The site on this target, a PIN domain nuclease from a toxin-antitoxin system of the Bacteroidota/Chlorobiota group, posed a mixed chemical problem: nonpolar side chains lay among charged residues and glycine-containing loops, all of which a nanobody had to accommodate at once. All structures and binding effects described here came from calculation, not from experiment.

Target sequence: MPFLLDTHTFIWFINGDPNLPKGVIKEIQSLKNQCFISIASIWEIAIKSKLGKLSFSGGFDKLEEFLTENQIEILPITFNHIQTLNELDFQHRDPFDRILIAQGISEKITILTMDQNFKLYNVTVLW

Starting nanobody: EVQLVESGGGVVQPGGSLRLSCVASRINFEFSALAWYRQTPGNQRDWLATINFLDDTNYADSVKGRFTVSRDNAKNTVYLQMNSLRPEDTALYYCRDQLKGYWGQGTLVTVSS

A model of the two together, with the target as the first chain:
């Protein structure tokens, strides 16, 4: 089953955060599932790290190796994703959340997120 | 077989310090997220600190400023430096691989006068 991690879920996963539910960890690590992280989430992480809002200073080289080790694929942004994004209502203005939602709708991928705002859109969420 | 082996526990007076070690084998230590927990009798294991593969750390409020987690990838070892120890820090201390869910057997820390 394909899953798209939201940025916070991914950060909790790489940190081994105790608040990340064991069930979510099992879904991410299951060989039966295909897990994705959006290139938009990588971009958001880079911004927050540079601004000092996120402890992610160890380098992007190691991040790519971590993704490979955990069989997490990067989901690129396509023109079709942008078309879907352009049709979304403005429930929130967070551009990173909005593109993730658009990708989830367009690709029919379930998003692993605790954020209740994702439920306002026509996208499947799991937590 | 995967093993996490804690050491460095013992008896210390209030205000004292201890350094715990946890040696890991047969895991991909470089890309692990390793954590320390503690448990008192009759209670669940409480999370204390985590260090990720980038050496970024997070701490529970109860130990922030007193405990420091660190790692040495060359030795497959994670450490917990515990300073300003209090009687309420008395517990069995465990290390854990947060991503794979493996636990160590624990090391006992007793803080008493």
């Amino acid at each position: 089953m394909p899953f798209l991690l939201d940025t916070h879920t991914f950060i909790w996963f790489i940190n081994g955060d105790p608040n990340l539910p064991k069930g979510v960890i099992k879904e991410i690590q299951s060989l039966k599932n295909q897990c994705f992280i959006s290139i938009a989430s990588i971009w958001e992480i880079a911004i927050k790290s540079k601004l000092g809002k996120l402890s992610f200073s160890g380098g992007f080289d190691k991040l790519e190796e971590f993704l490979t080790e955990n069989q997490i694929e990067i989901l690129p942004i396509t023109f079709n994703h942008i078309q879907t994004l352009n049709e979304l209502d403005f429930q929130h203005r967070d551009p990173f959340d909005r593109i993730l939602i658009a990708q989830g709708i367009s690709e029919k991928i379930t998003i692993l997120t605790m954020d209740q705002n994702f439920k306002l859109y026509n996208v499947t969420v799991l937590w | 077989e995967v093993q996490l082996v804690e050491s460095g526990g013992g008896v210390v007076q209030p205000g004292g310090s201890l350094r715990l070690s946890c040696v890991a084998s047969r895991i991909n230590f470089e890309f692990s997220a390793l954590a320390w927990y503690r448990q008192t009798p009759g209670n669940q294991r409480d999370w204390l600190a985590t260090i990720n593969f980038l050496d970024d750390t997070n701490y529970a409020d109860s130990v922030k400023g007193r405990f420091t987690v660190s790692r040495d990838n060359a030795k497959n070892t994670v450490y917990l430096q515990m300073n300003s120890l209090r009687p309420e820090d008395t517990a069995l201390y465990y290390c854990r691989d947060q991503l794979k869910g493996y636990w160590g057997q624990g090391t006992l820390v007793t803080v008493s006068s």

Residues were numbered sequentially along each chain, not by an antibody scheme. Each round placed one nanobody mutation on the current lead, initially the starting design.

## Round 1: Asn28Leu

Asn28, in CDR1, hydrogen-bonded to the target's Glu69. With leucine there, predicted binding was weaker. Leu28 still lay against Glu69 but could not donate a side-chain hydrogen bond, the likely cost.

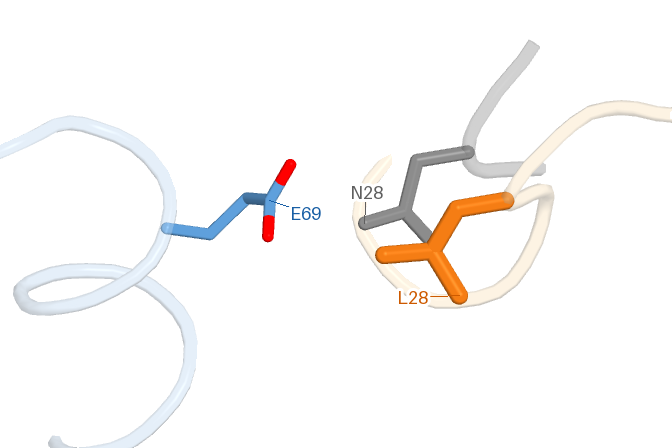
Asn28Leu beside Glu69, with the old side chain gray, the new one orange and target residues blue. Only one of the repeated predictions is pictured each time, with dashes for its possible hydrogen bonds; the text follows the consensus of the predictions, so the two can differ.

## Round 2: Phe53Gln

Phe53, in CDR2, rested against the target's Ile14, Lys62, Leu63 and Phe66. Glutamine was strongly disfavored by the calculation. No reliable pose emerged, perhaps because a flexible amide could not replace a ring on this largely nonpolar patch.

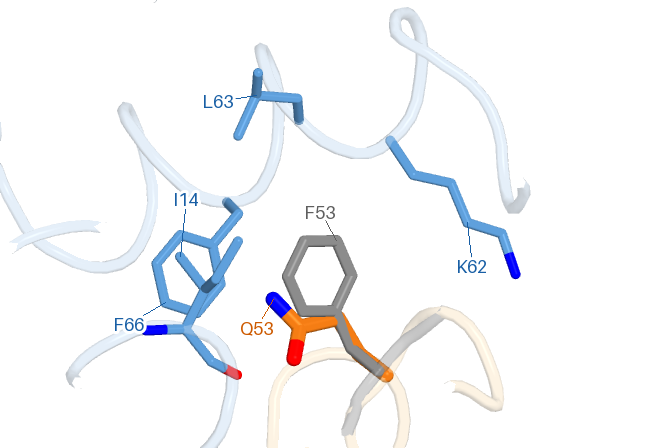
Phe53Gln laid onto the earlier design's pose, with target Ile14, Lys62, Leu63 and Phe66.

## Round 3: Ala33Arg

Ala33, in CDR1, only grazed the target's Ile14, Asn15 and Gly16. Arginine made predicted affinity much lower. The complex could not be modelled with confidence, suggesting too little room for a long, charged side chain.

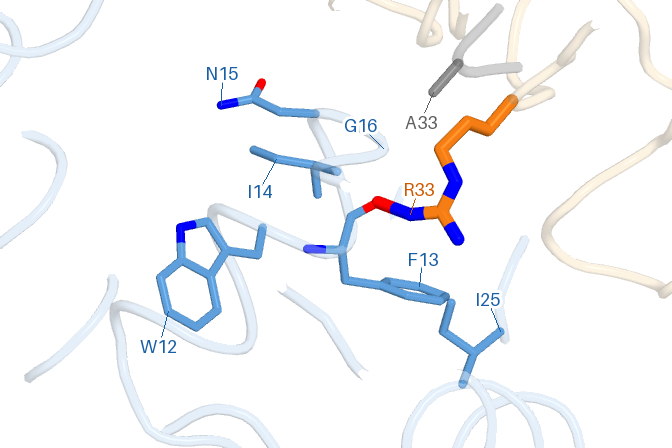
Ala33Arg near target Ile14, Asn15 and Gly16.

## Round 4: Phe53Ile

Isoleucine replaced the Phe53 ring that met the target's Ile14, Lys62, Leu63 and Phe66. This was expected to hurt considerably. Ile53 reached only Ile14 and Phe66, and contacts shifted elsewhere. Hydrophobicity alone seemed insufficient without the breadth of a ring.

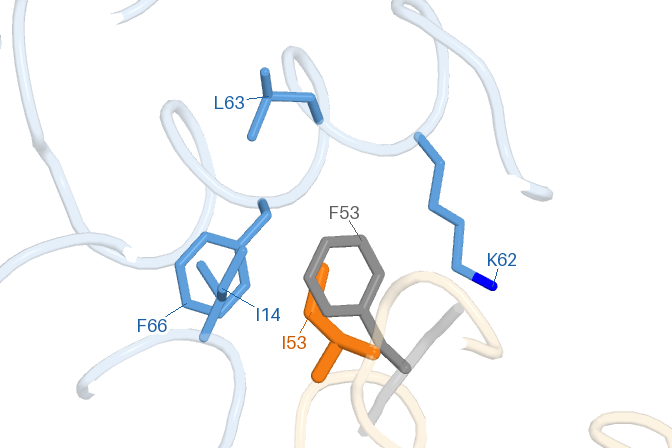
Phe53Ile with target Ile14, Lys62, Leu63 and Phe66.

## Round 5: Leu54His

Leu54, in CDR2, contacted the target's Phe56, Gly58 and Lys62. Predicted binding was much weaker with histidine. His54 kept those neighbors and added hydrogen bonds to the backbone of Gly58 and Gly59, so the contacts did not explain the loss. Burying a polar ring may have cost more than the bonds returned.

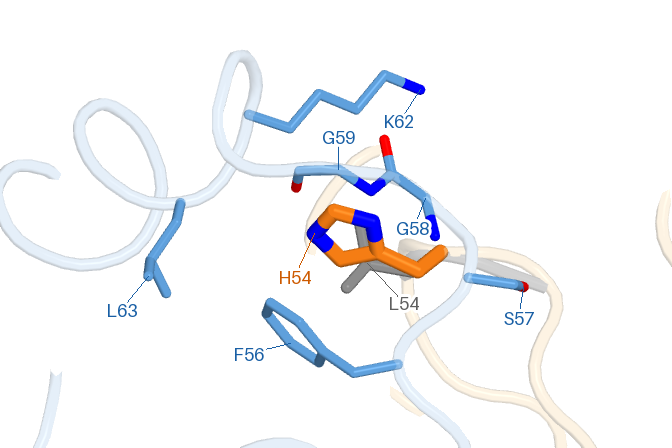
Leu54His with target Phe56, Gly58, Gly59 and Lys62.

## Round 6: Phe53Trp

Phe53, lying on the target's Ile14, Lys62, Leu63 and Phe66, was enlarged to tryptophan. Predicted affinity was essentially unchanged, and phenylalanine stayed. Trp53 kept Phe66 but otherwise turned to Phe56 and Gly59, while the nanobody's Glu30 gained a salt bridge to Lys62. Either aromatic ring apparently covered enough of the patch.

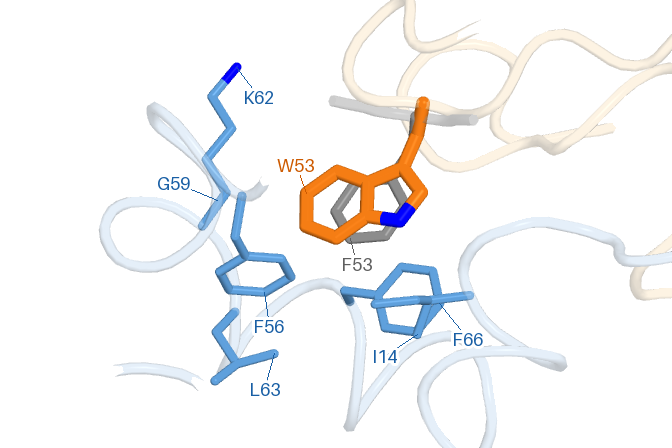
Phe53Trp with target Ile14, Phe56, Gly59, Lys62 and Phe66.

## Round 7: Leu99Ile

Leu99, in CDR3, touched the target's Phe13 and Phe66, and its backbone hydrogen-bonded to Gln29. The calculation disfavored isoleucine. Ile99 retained these interactions, although framework Trp47 lost the target's Pro18. Branching next to the backbone may have subtly displaced the nanobody.

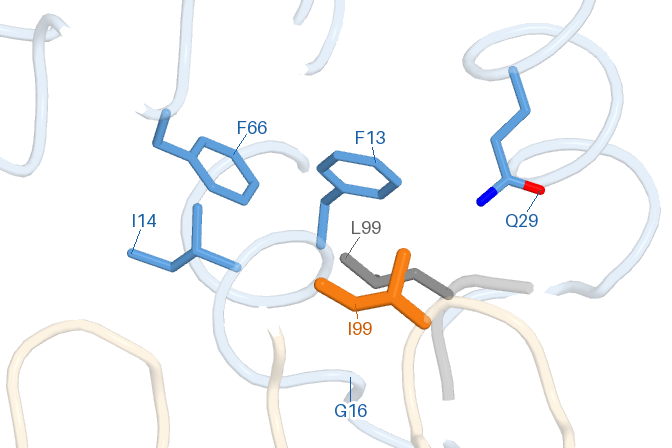
Leu99Ile with target Phe13, Gln29 and Phe66.

## Round 8: Leu99Gln

The same leucine, set against the target's Phe13 and Phe66, became glutamine. Predicted binding was stronger, and this variant became the current lead. Gln99 kept the Phe13 contact and the backbone bond to Gln29, and added hydrogen bonds to the backbone of Phe13 and Ile14. Its amide probably satisfied polar groups that leucine could not.

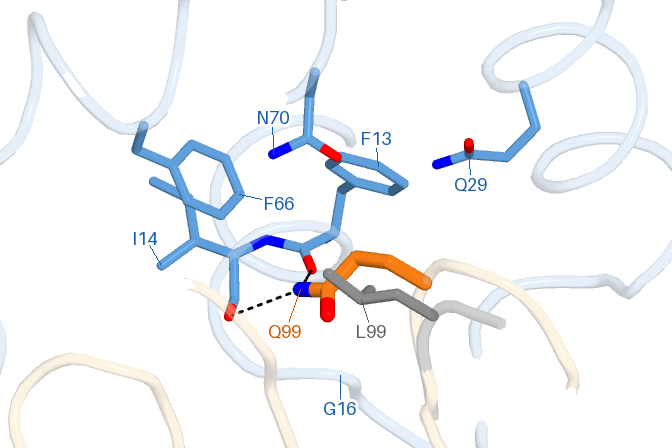
Leu99Gln with target Phe13, Ile14, Gln29 and Phe66.

## Round 9: Phe31Leu

In the current lead, Phe31 of CDR1 lay across the target's Glu65, Phe66 and Glu69. Leucine was expected to help and was carried forward. Leu31 touched Glu65 and Glu69, while the nanobody's Gln99 reached Phe66 and its Lys100 gained a salt bridge and a hydrogen bond to Glu69, the latter to its backbone. The benefit may therefore have come indirectly, through CDR3.

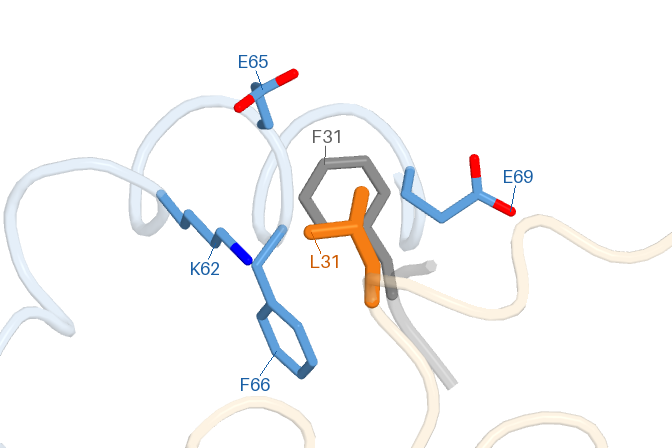
Phe31Leu with target Glu65, Phe66 and Glu69.

## Round 10: Gln99Tyr

Gln99 contacted the target's Phe13 and Phe66 and hydrogen-bonded to Gln29 and the backbone of Phe13 and Ile14. Tyrosine gave lower predicted affinity. Tyr99 preserved these interactions except the bond to Gln29, and the nanobody's Asn28 and Lys100 each lost an interaction with Glu69. The rigid ring probably fitted less well than the slender amide.

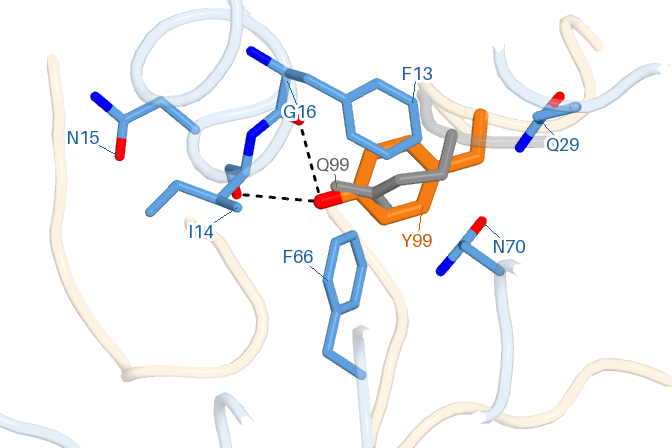
Gln99Tyr with target Phe13, Ile14, Gln29 and Phe66.

## Round 11: Lys100Asn

Lys100, in CDR3, engaged both the carboxylate and the backbone of the target's Glu69. Asparagine was heavily disfavored by the calculation. Asn100 made no persistent target contact, presumably lacking the reach and charge to pair with the glutamate.

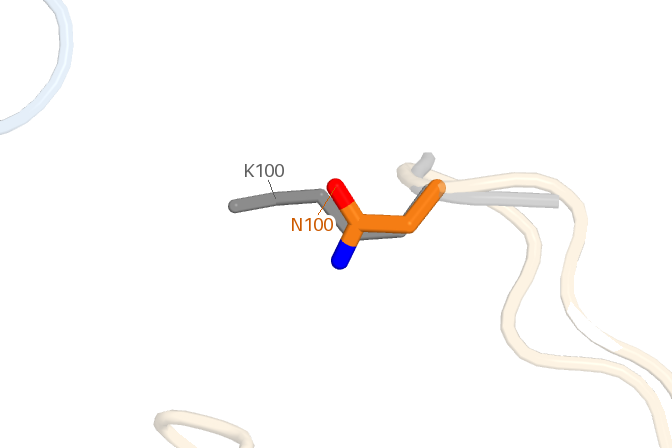
Lys100Asn, with the old binder laid onto the new pose and no target residues drawn.

## Round 12: Leu31Tyr

Tyrosine replaced Leu31, which touched the target's Glu65 and Glu69. The calculation showed no clear preference, so leucine remained. Tyr31 met Glu65 and Phe66, while the nanobody's Gln99 lost Phe66 and its Lys100 lost the bond to the Glu69 backbone. A ring was evidently tolerated, so size alone could not explain leucine's advantage over phenylalanine.

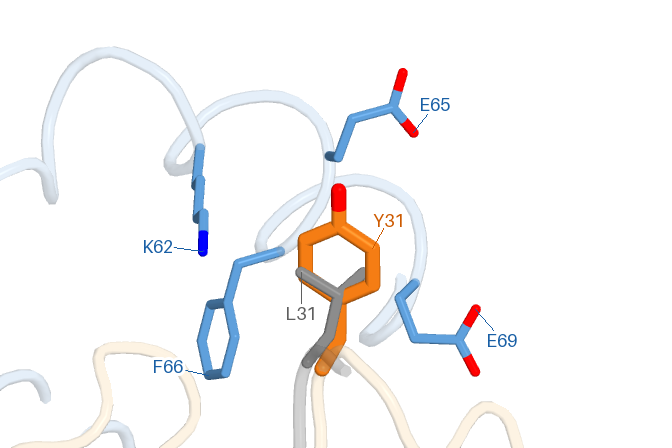
Leu31Tyr with target Glu65, Phe66 and Glu69.

## Round 13: Leu54Phe

Leu54 by now rested on the target's Phe56 and Gly59. With phenylalanine, predicted affinity was higher, and the variant became the current lead. Phe54 also covered Gly58, the nanobody's Phe53 reached Gly59, and its Glu30 formed a salt bridge with Lys62. A flat ring less polar than histidine plausibly suited the backbone left exposed by the glycines.

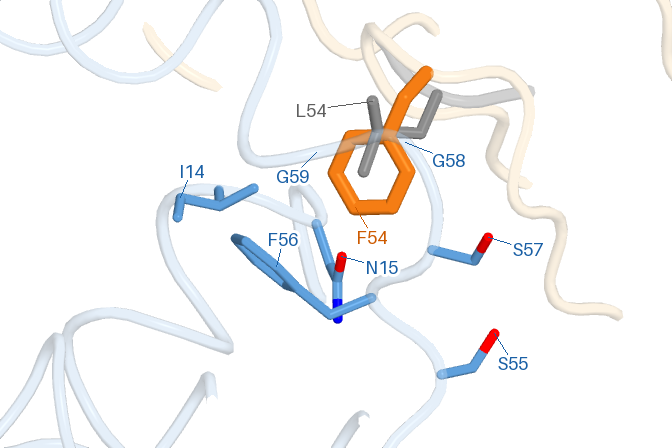
Leu54Phe with target Phe56, Gly58 and Gly59.

## Round 14: Leu31Ser

In this lead, Leu31 spanned the target's Lys62, Glu65, Phe66 and Glu69. Shrinking it to serine left predicted binding far weaker. Ser31 touched only Glu69, and the salt bridge from the nanobody's Glu30 to Lys62 disappeared. The position seemed to need enough nonpolar bulk to cover the helix surface.

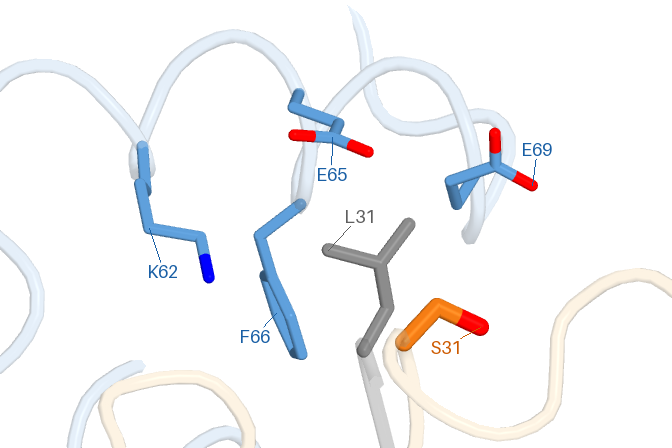
Leu31Ser with target Lys62, Glu65, Phe66 and Glu69.

## Round 15: Glu30Lys

Glu30, in CDR1, paired with the target's Lys62 but also sat near the like-charged Glu65. Reversing its charge was expected to hurt. Lys30 formed a salt bridge with Glu65 instead, and the nanobody's Leu31 lost contact with Lys62. The original pairing was probably worth more, despite the nearby repulsion.

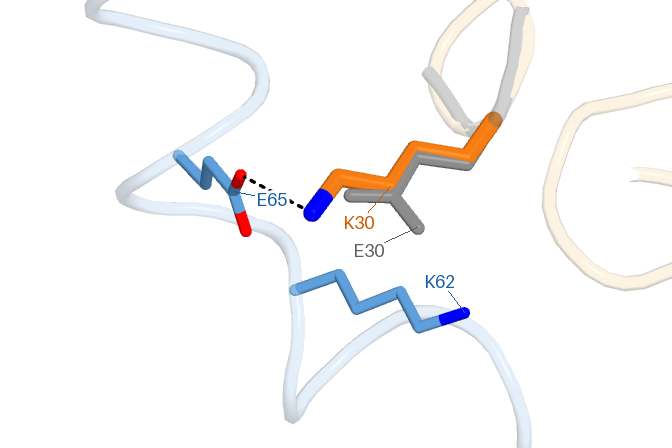
Glu30Lys with target Lys62 and Glu65.

## Round 16: Phe54Asp

Phe54 covered the target's Phe56, Gly58 and Gly59. Predicted affinity was far lower with aspartate, and no dependable pose was obtained. A small, charged group likely gave up the nonpolar packing and was costly to strip of water.

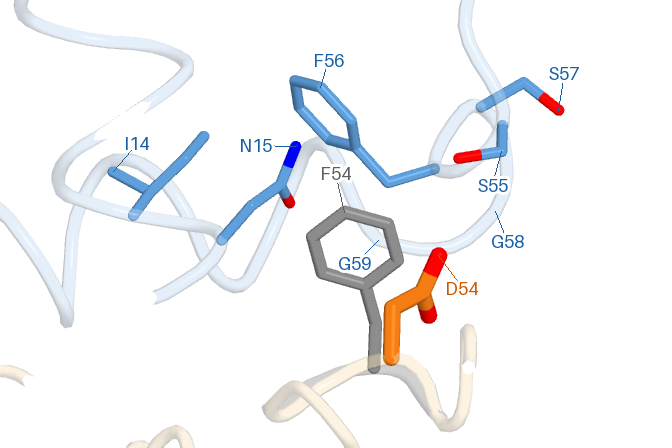
Phe54Asp near target Phe56, Gly58 and Gly59.

## Final design and target preferences

The best design overall was the round 13 variant, carrying Phe31Leu, Leu54Phe and Leu99Gln. Its interface was modelled with confidence, and its predicted binding was far stronger than that of the starting nanobody.

Final sequence: EVQLVESGGGVVQPGGSLRLSCVASRINFELSALAWYRQTPGNQRDWLATINFFDDTNYADSVKGRFTVSRDNAKNTVYLQMNSLRPEDTALYYCRDQQKGYWGQGTLVTVSS

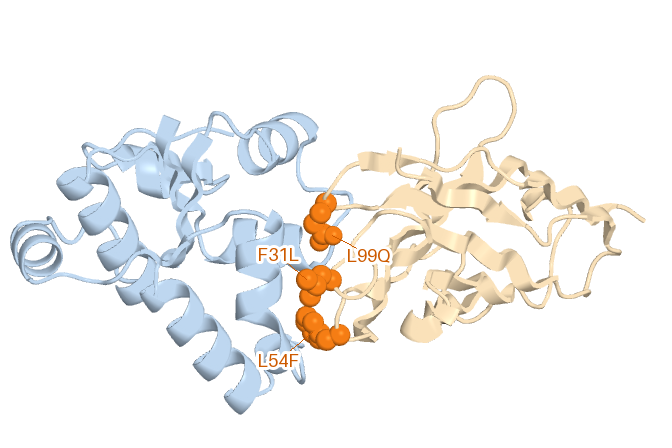
The whole final complex, with the target pale blue, the nanobody pale orange and side chains that differ from the start as orange spheres.

The predictions favored an aromatic center in CDR2: phenylalanine or tryptophan at nanobody position 53, against the target's Phe66, and phenylalanine at 54, over its Phe56, Gly58 and Gly59. Position 31 did best with leucine or tyrosine along the Glu65 helix. Around this center, the calculation preferred well-placed polar groups: Gln99 for the backbone of the target's Phe13 and Ile14, Lys100 and Asn28 near its Glu69, and Glu30 opposite its Lys62.

The predictions argued against nonaromatic residues at 53, polar or charged ones at 54, serine at 31, arginine in place of the small Ala33, and isoleucine or tyrosine at 99. They also disfavored leucine at 28, removing the charge at 100 and reversing it at 30. A new hydrogen bond or salt bridge did not by itself ensure stronger predicted binding.